Q: The target is a Transport-associated OB type 2 domain-containing protein from Vibrio: MPSFPKTSHSWTVISPRLGLKVIDKSLLEAKQTGVPHDIWNDLFPNLTLETGEKITWSALSINNEEKSIVIEVTKSGRARVNHLPISSNLNIGDTIAFYFGDGLIKIFEWQ

The starting antibody Fv, numbered sequentially along each chain, is: VH: QITLKESGPTLVKPTQTLTLTCTFSGFSLNSYVIEISWIRQPPGKALEWLASINKRDIKYYNPSLKSRLTVTKDTSKNQVVLTMTNMDPVDTATYYCARIYGFIIDYWGQGTLVTVSS VL: DIQMTQSPSSLSTSVGDRVTITCRASQDIVFLLAWYQQKPGKAPKLLIYDASKLQSGVASRFSGSGSGTDFTFTISSLQPEDVATYFCQQYLFWPYTFGQGTKLEIK

Computed backbone of the complex, before any changes:
Amino acid sequence: MPSFPKTSHSWTVISPRLGLKVIDKSLLEAKQTGVPHDIWNDLFPNLTLETGEKITWSALSINNEEKSIVIEVTKSGRARVNHLPISSNLNIGDTIAFYFGDGLIKIFEWQ
Amino acid sequence: QITLKESGPTLVKPTQTLTLTCTFSGFSLNSYVIEISWIRQPPGKALEWLASINKRDIKYYNPSLKSRLTVTKDTSKNQVVLTMTNMDPVDTATYYCARIYGFIIDYWGQGTLVTVSS
Amino acid sequence: DIQMTQSPSSLSTSVGDRVTITCRASQDIVFLLAWYQQKPGKAPKLLIYDASKLQSGVASRFSGSGSGTDFTFTISSLQPEDVATYFCQQYLFWPYTFGQGTKLEIK
């Protein structure tokens, strides 16, 4: 059985669909985050994307505002989430939580 | 005004298949933030979540009942249909359809009592 | 499955009294918990979401608090129309699960 918590790069998966991400420059400024391959199925148990594919989902911001997001596997094979509704007033090094539904990601403060 | 209404038979015999239709208005199933869900409440017992469906036809089933449940939708009619096979007297309950917004159930139908008895 | 345990199972008190109902989750659910009111013969109504946020159109005498595994629902001054069953629900873990309910009556 999978063991949690599971850490990969700046992510910590604390249970299926629930991941903590340490805020870095890419997340704060470019509104995007990579998703390491070894935790993909933990966060996206019902989503399979082939190389070069993308799909449009939604996210709810910390303020419960809905925005469209793009989940992709690039032609080089990198998995990432783009256009995330991340407030620019957060700080690099802080931790933010993501709950991964199917078609919807909820973003919230972790304490 | 957001409303949901359950329709279907109120009496079924053991082993029969139950089919319930949820008709909703005041919104449509056009965003990932919205799902339609089925929940039941046996007399005097806790509510039990059964199934949900979203705009992309992604379906969720309570694992304890998954082999017996099917949920489908007709977006053009604002309808969602629950099918539950092999009904038993223990399945006697009020069946609700409900709207999920952002993982939270925010509107419920009035419910329909389904009695399973010989 | 996450077990949601409510206390008390029933409560009888007077108009104007402060009412407190608790809900305990068998695992840490952060704050992904809702409170519902269900009057006899009626559908449930959402009162509180994310443990402490008041749903639009809900009276301010209703409130919620807590995080982790222990949550509290409060009616600051009981009104006659608050006679109902109240129950909690977690929505962090699959499947979503409900407390067994607390029946509130007026003496």

A: All structures and outcomes here are computed predictions, with no experimental confirmation.

Q: What happens with heavy-chain Y32->F and light-chain V30->L together?

A: The variant ranks worse than the starting design. Originally, heavy-chain Y32 rests against target W57 and G103, and light-chain V30 against target W110. The mutations remove a hydroxyl and enlarge a hydrophobic side chain, but the new complex cannot be placed reliably, and neither change can be blamed individually.

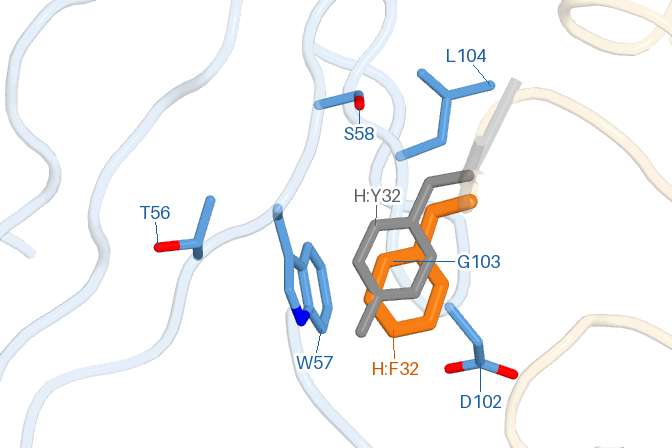
Heavy-chain Y32->F is shown with the old side chain gray, the new one orange, and target residues, including W57 and G103, blue. Here and below, any dashes link polar atoms that lie close in one sampled model; the description keeps to bonds found in a majority of the models.

Q: What about light-chain D50->N?

A: The modelled interaction gets weaker. Light-chain D50 forms a salt bridge with target K106, and asparagine has a similar shape without the charge. Losing that attraction is a plausible cause, though there is no dependable structure to check.

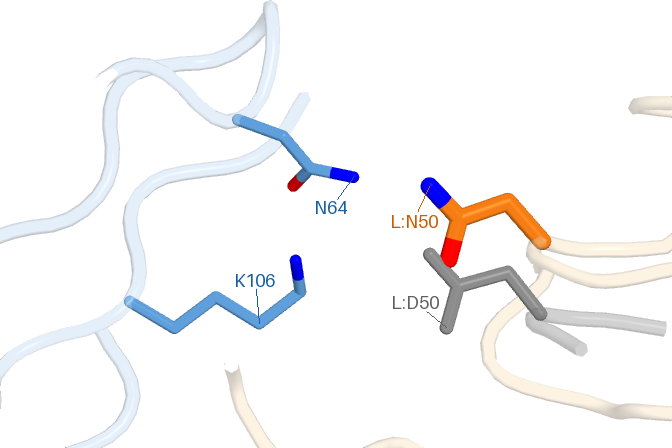
Light-chain D50->N appears beside target N64 and K106.

Q: How does heavy-chain S31->L fare with light-chain V30->P?

A: The pair underperforms in silico. Leucine cannot reproduce serine's side-chain hydrogen bond to target E66, and proline restricts the light-chain loop where valine meets target W110. Either could matter, and the binding arrangement is uncertain.

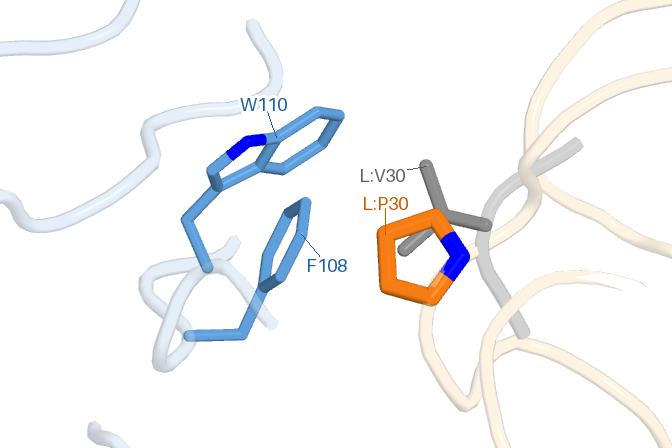
Light-chain V30->P is drawn with target F108 and W110.

Q: What does heavy-chain Y32->A do?

A: The ranking hardly moves, so the starting design stays. Alanine gives up the ring's packing against target W57 and G103 and only grazes target S58, G103 and L104. This suggests that the large aromatic side chain brings little net benefit.

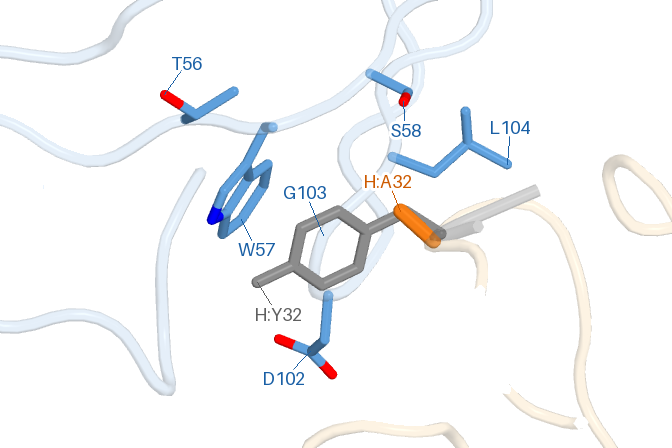
Heavy-chain Y32->A is shown among target W57, S58, G103 and L104.

Q: And light-chain L32->S?

A: This is a poorer predicted binder. The leucine only brushes target K106, and the serine variant has no trustworthy pose, so the contacts do not explain the loss. Leucine might help support its own loop, CDR-L1.

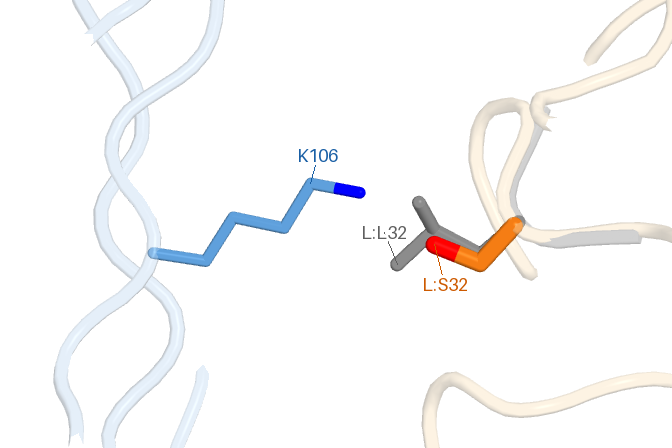
Light-chain L32->S appears next to target K106.

Q: What comes of light-chain D50->P?

A: The modelled interface deteriorates sharply. Like asparagine, proline removes the charge that pairs with target K106, but it also constrains the backbone and lacks an amide hydrogen. Distortion of CDR-L2 could explain the larger penalty, although the new geometry is unresolved.

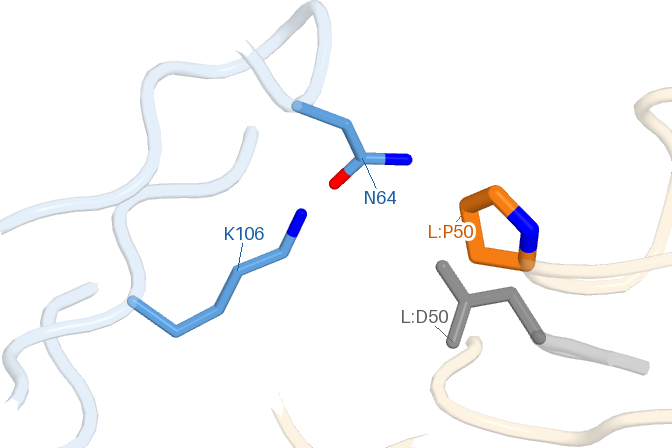
Light-chain D50->P is shown with target N64 and K106.

Q: How about heavy-chain F103->V?

A: It ranks worse. This CDR-H3 phenylalanine lies against target Y99, G101, L104 and K106. The variant yields no reliable placement, but valine is probably too short to cover a patch that suits a broad, flat ring.

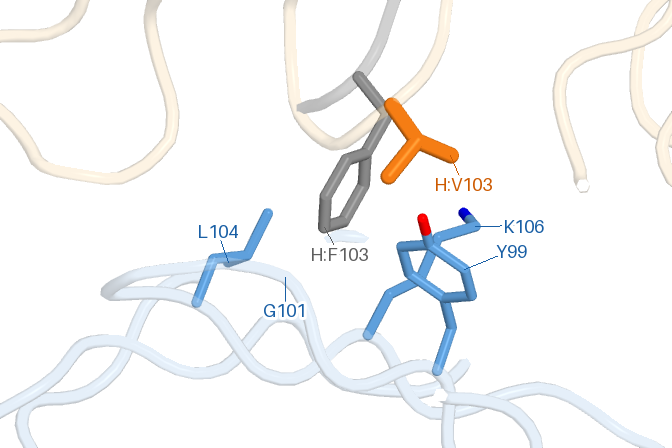
Heavy-chain F103->V is drawn among target Y99, G101, L104 and K106.

Q: What does heavy-chain Y32->F do on its own?

A: It ranks about level with the starting design and is not kept. Phenylalanine retains the contact with target G103, though not W57, so the hydroxyl seems dispensable. The earlier paired loss therefore points to light-chain V30->L, or to the combination.

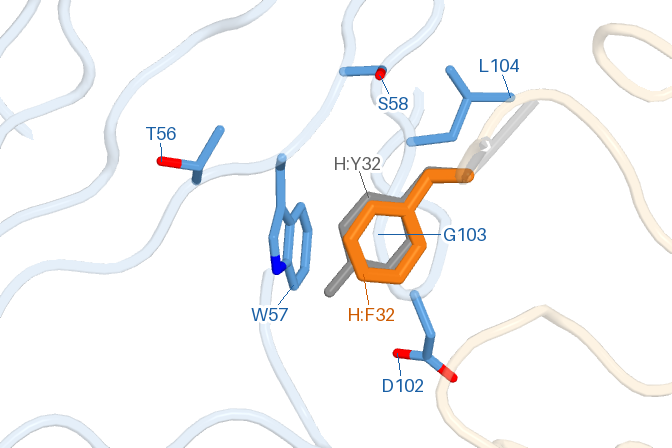
Heavy-chain Y32->F appears near target W57, S58 and G103.

Q: And heavy-chain Y32->L combined with light-chain V30->M?

A: The modelled interaction weakens. A branched aliphatic group replaces the ring beside target W57 and G103, while a longer, flexible one replaces valine beside target W110. Staying hydrophobic is apparently not enough, but without a credible pose or separate variants, the cause remains open.

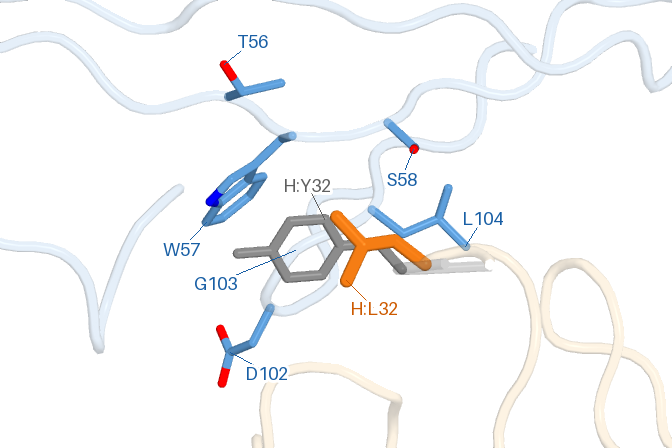
Heavy-chain Y32->L is shown beside target W57 and G103.

Q: What is the effect of heavy-chain Y32->V?

A: The variant is a far poorer predicted binder. Losing tyrosine's packing against target W57 and G103 is unlikely to be the whole reason, since alanine is tolerated. Valine branches right beside the backbone and may crowd or reshape CDR-H1, though the predicted complex is too uncertain to show this.

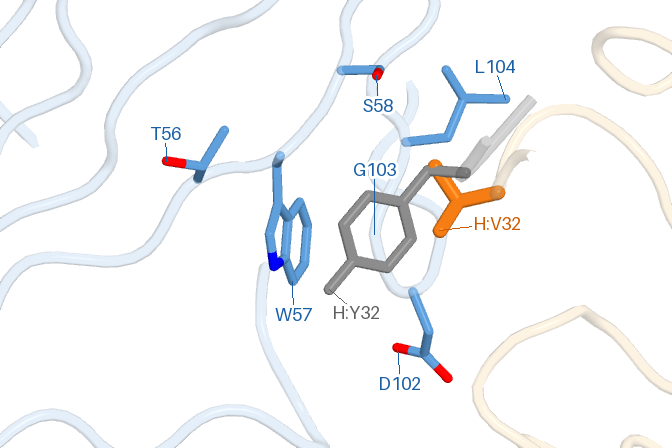
Heavy-chain Y32->V is drawn with target W57, S58 and G103.

Q: How does light-chain F93->T compare?

A: Predicted binding is essentially unchanged, and phenylalanine stays. Its ring sits against target S15, whereas threonine makes only glancing contact with target Y99. The ring seems to contribute little in this setting.

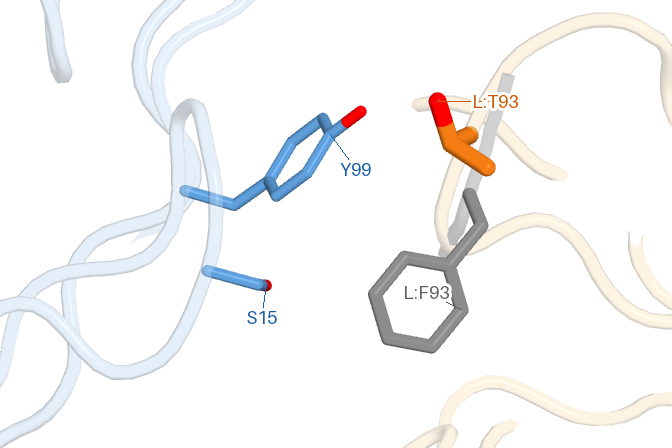
Light-chain F93->T appears with target S15 and Y99.

Q: And light-chain V30->T?

A: It performs about the same in silico and is not carried forward. Threonine keeps valine's contact with target W110, and elsewhere light-chain K53 gains a hydrogen bond to the backbone of target I62. Threonine and valine are nearly the same shape, so fit may matter more here than strict hydrophobicity.

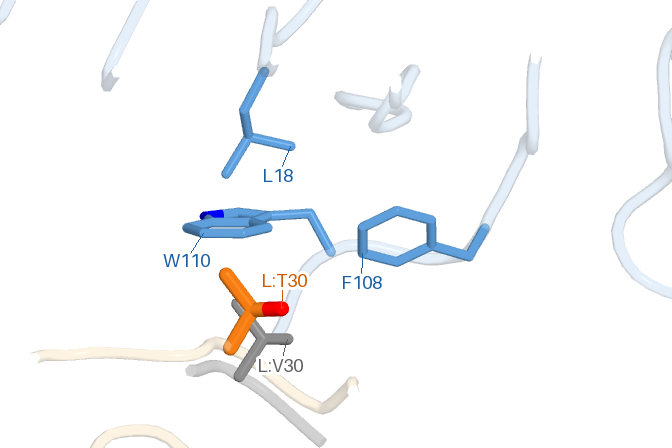
Light-chain V30->T is shown near target L18, F108 and W110.

Q: What happens with heavy-chain Y32->N?

A: The modelled interface improves, making this the best design so far. Asparagine preserves the packing against target W57 and G103 and adds a hydrogen bond to target S58. A compact polar group seems to suit this spot because it can engage the serine while still fitting against its neighbours.

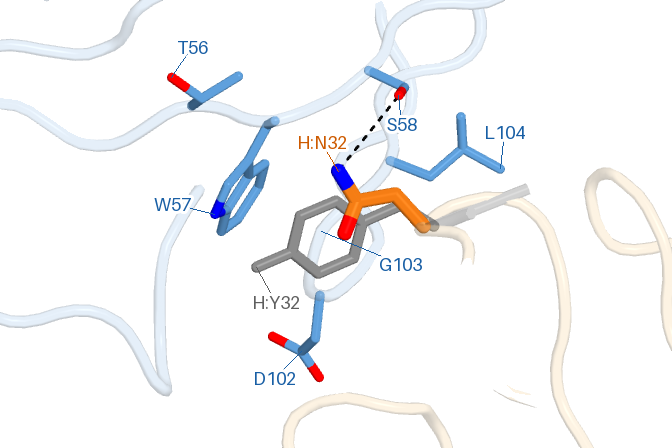
Heavy-chain Y32->N is drawn beside target W57, S58 and G103.

Q: With that asparagine in place, what does heavy-chain S31->K do?

A: It ranks better still and is kept. In this background the serine has only marginal contact with target E66, and lysine makes no persistent target contact, so direct contacts do not explain the gain. Longer-range attraction to the negatively charged glutamate is one possibility.

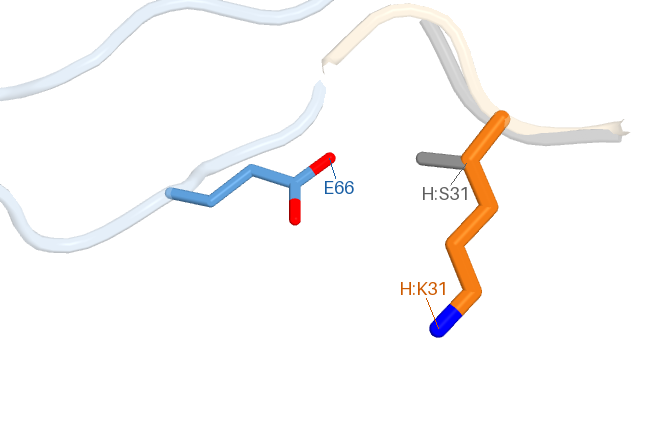
Heavy-chain S31->K appears with target E66.

Q: What about heavy-chain N32->D on top of that?

A: The result is a better predicted binder and becomes the best design so far. Aspartate keeps the hydrogen bond to target S58 and the contact with G103, and now also packs against S58. Its charged carboxylate may be a stronger acceptor for the serine hydroxyl.

Changes elsewhere could contribute too. Heavy-chain V33 gains contact with target L60, heavy-chain R56 with target G103, and light-chain F93 with target S15. Meanwhile, light-chain V30 loses contact with target F108, and light-chain L32 with target K106.

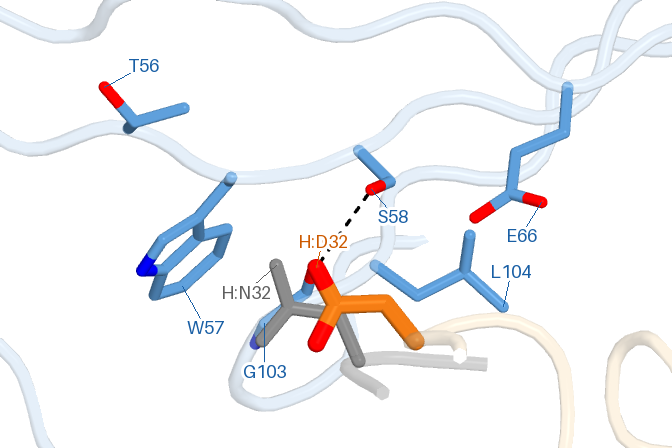
Heavy-chain N32->D is shown among target W57, S58, E66 and G103.

Q: How does heavy-chain V33->K fare?

A: It ranks far worse, so valine stays. Both side chains lie against target L60, E66 and L104, but the salt bridge between light-chain D50 and target K106 disappears. New contacts do not compensate: heavy-chain D32 meets target L104, heavy-chain F103 meets target L60, and heavy-chain Y60 hydrogen-bonds to the backbone of target D102. An inadequately paired charge beside two leucines could be costly, as could the lost bridge.

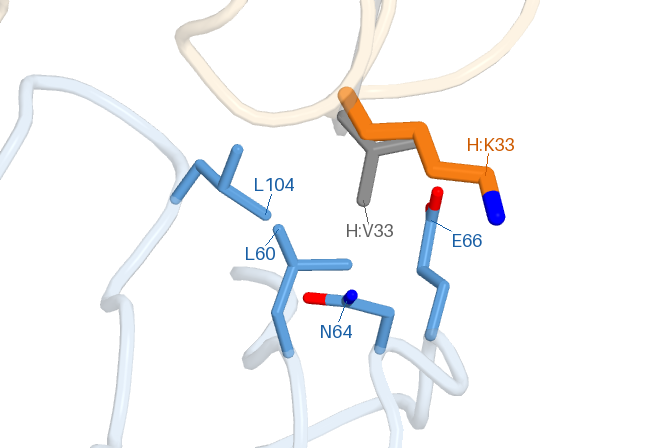
Heavy-chain V33->K is drawn with target L60, N64, E66 and L104.

Q: And heavy-chain V33->K together with heavy-chain Y60->H?

A: This pair outperforms the best design so far in silico, and both mutations carry forward. Heavy-chain K33 keeps valine's packing partners, but now hydrogen-bonds to the backbone of target N64 and, through its own backbone, to target E66. Histidine preserves tyrosine's hydrogen bond and packing with target D102.

Elsewhere, the backbone of heavy-chain G102 gains a hydrogen bond to target K106, light-chain V30 reaches target I14, and heavy-chain D32 meets target L104. Heavy-chain D32 and R56 both lose contact with target G103. The light-chain D50 salt bridge disappears again, so its loss alone cannot explain the preceding result. Histidine is the only difference between the two lysine variants, and its smaller ring may let the interface settle so that lysine finds a partner. Its effect without that lysine is not isolated.

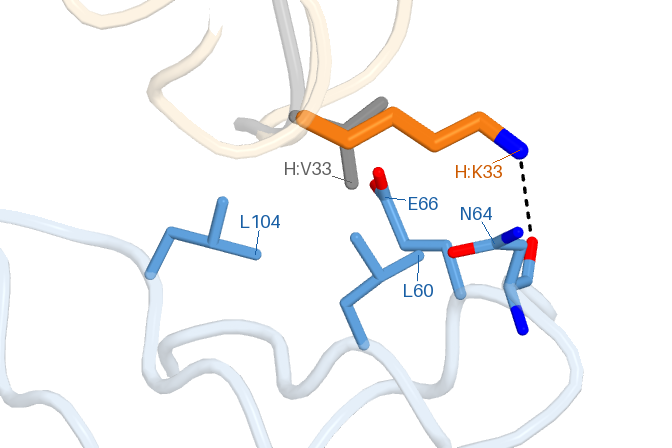
Heavy-chain V33->K appears among target L60, N64, E66 and L104.

Q: What follows from heavy-chain K31->R with heavy-chain K33->A?

A: The modelled interaction gets stronger, and both are kept. Heavy-chain K31 by now rests against target E66, and arginine turns that contact into a salt bridge. Alanine gives up the contacts of heavy-chain K33 with target N64 and E66 but still touches L60 and L104.

Heavy-chain D32 trades contact with target L104 for G103 and adds a hydrogen bond to the backbone of target S58, while heavy-chain Y101 reaches target L60. Pairing a charge with the glutamate and leaving a small nonpolar group by the leucines plausibly helps, but neither mutation can take the credit alone.

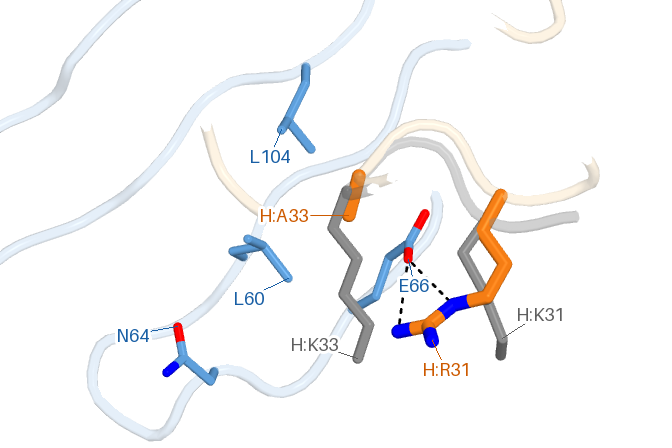
Heavy-chain K33->A and K31->R are shown with target L60, N64, E66 and L104.

Q: Which design is best overall?

A: The one carrying heavy-chain S31->R, Y32->D, V33->A and Y60->H, with the light-chain sequence unchanged. It ranks far better than the start, and its interface is predicted with confidence.

Its sequence is: VH: QITLKESGPTLVKPTQTLTLTCTFSGFSLNRDAIEISWIRQPPGKALEWLASINKRDIKHYNPSLKSRLTVTKDTSKNQVVLTMTNMDPVDTATYYCARIYGFIIDYWGQGTLVTVSS VL: DIQMTQSPSSLSTSVGDRVTITCRASQDIVFLLAWYQQKPGKAPKLLIYDASKLQSGVASRFSGSGSGTDFTFTISSLQPEDVATYFCQQYLFWPYTFGQGTKLEIK

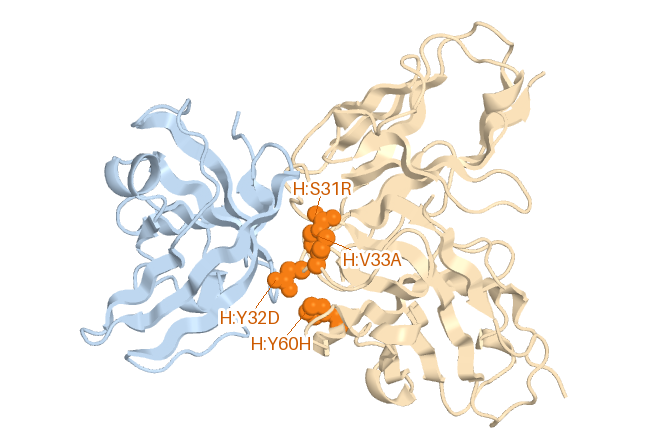
The whole final complex shows the target in pale blue, the binder in pale orange, and side chains that differ from the start as orange spheres.

Q: What does this target want from a binder?

A: In CDR-H1, the predictions favor heavy-chain R31 pairing with target E66, a compact hydrogen-bond acceptor at heavy-chain 32 facing target S58, and a small nonpolar residue at heavy-chain 33 against target L60 and L104. Aspartate ranks best of the residues tried at heavy-chain 32, despite lying near the like charge of target E66.

Around these, the best model has heavy-chain N54, I58 and H60 holding target D102, and the ring of heavy-chain F103 spanning target Y99, G101, L104 and K106. Hydrophobic light-chain residues cover the target's aromatics: V30 and F31 meet target W110, while L32 and L92 meet target Y99. Aspartate is preferred to asparagine or proline at light-chain 50 in the starting design, although it ends up against target F108 without its salt bridge.

The predictions argue against valine at heavy-chain 32 or 103 and serine at light-chain 32. Leucine, methionine and proline at light-chain 30 are suspect, though each appears only in a pair. Lysine at heavy-chain 33 is disfavored with heavy-chain Y60 yet accepted with H60, so a mutation is best judged together with the rest of the interface.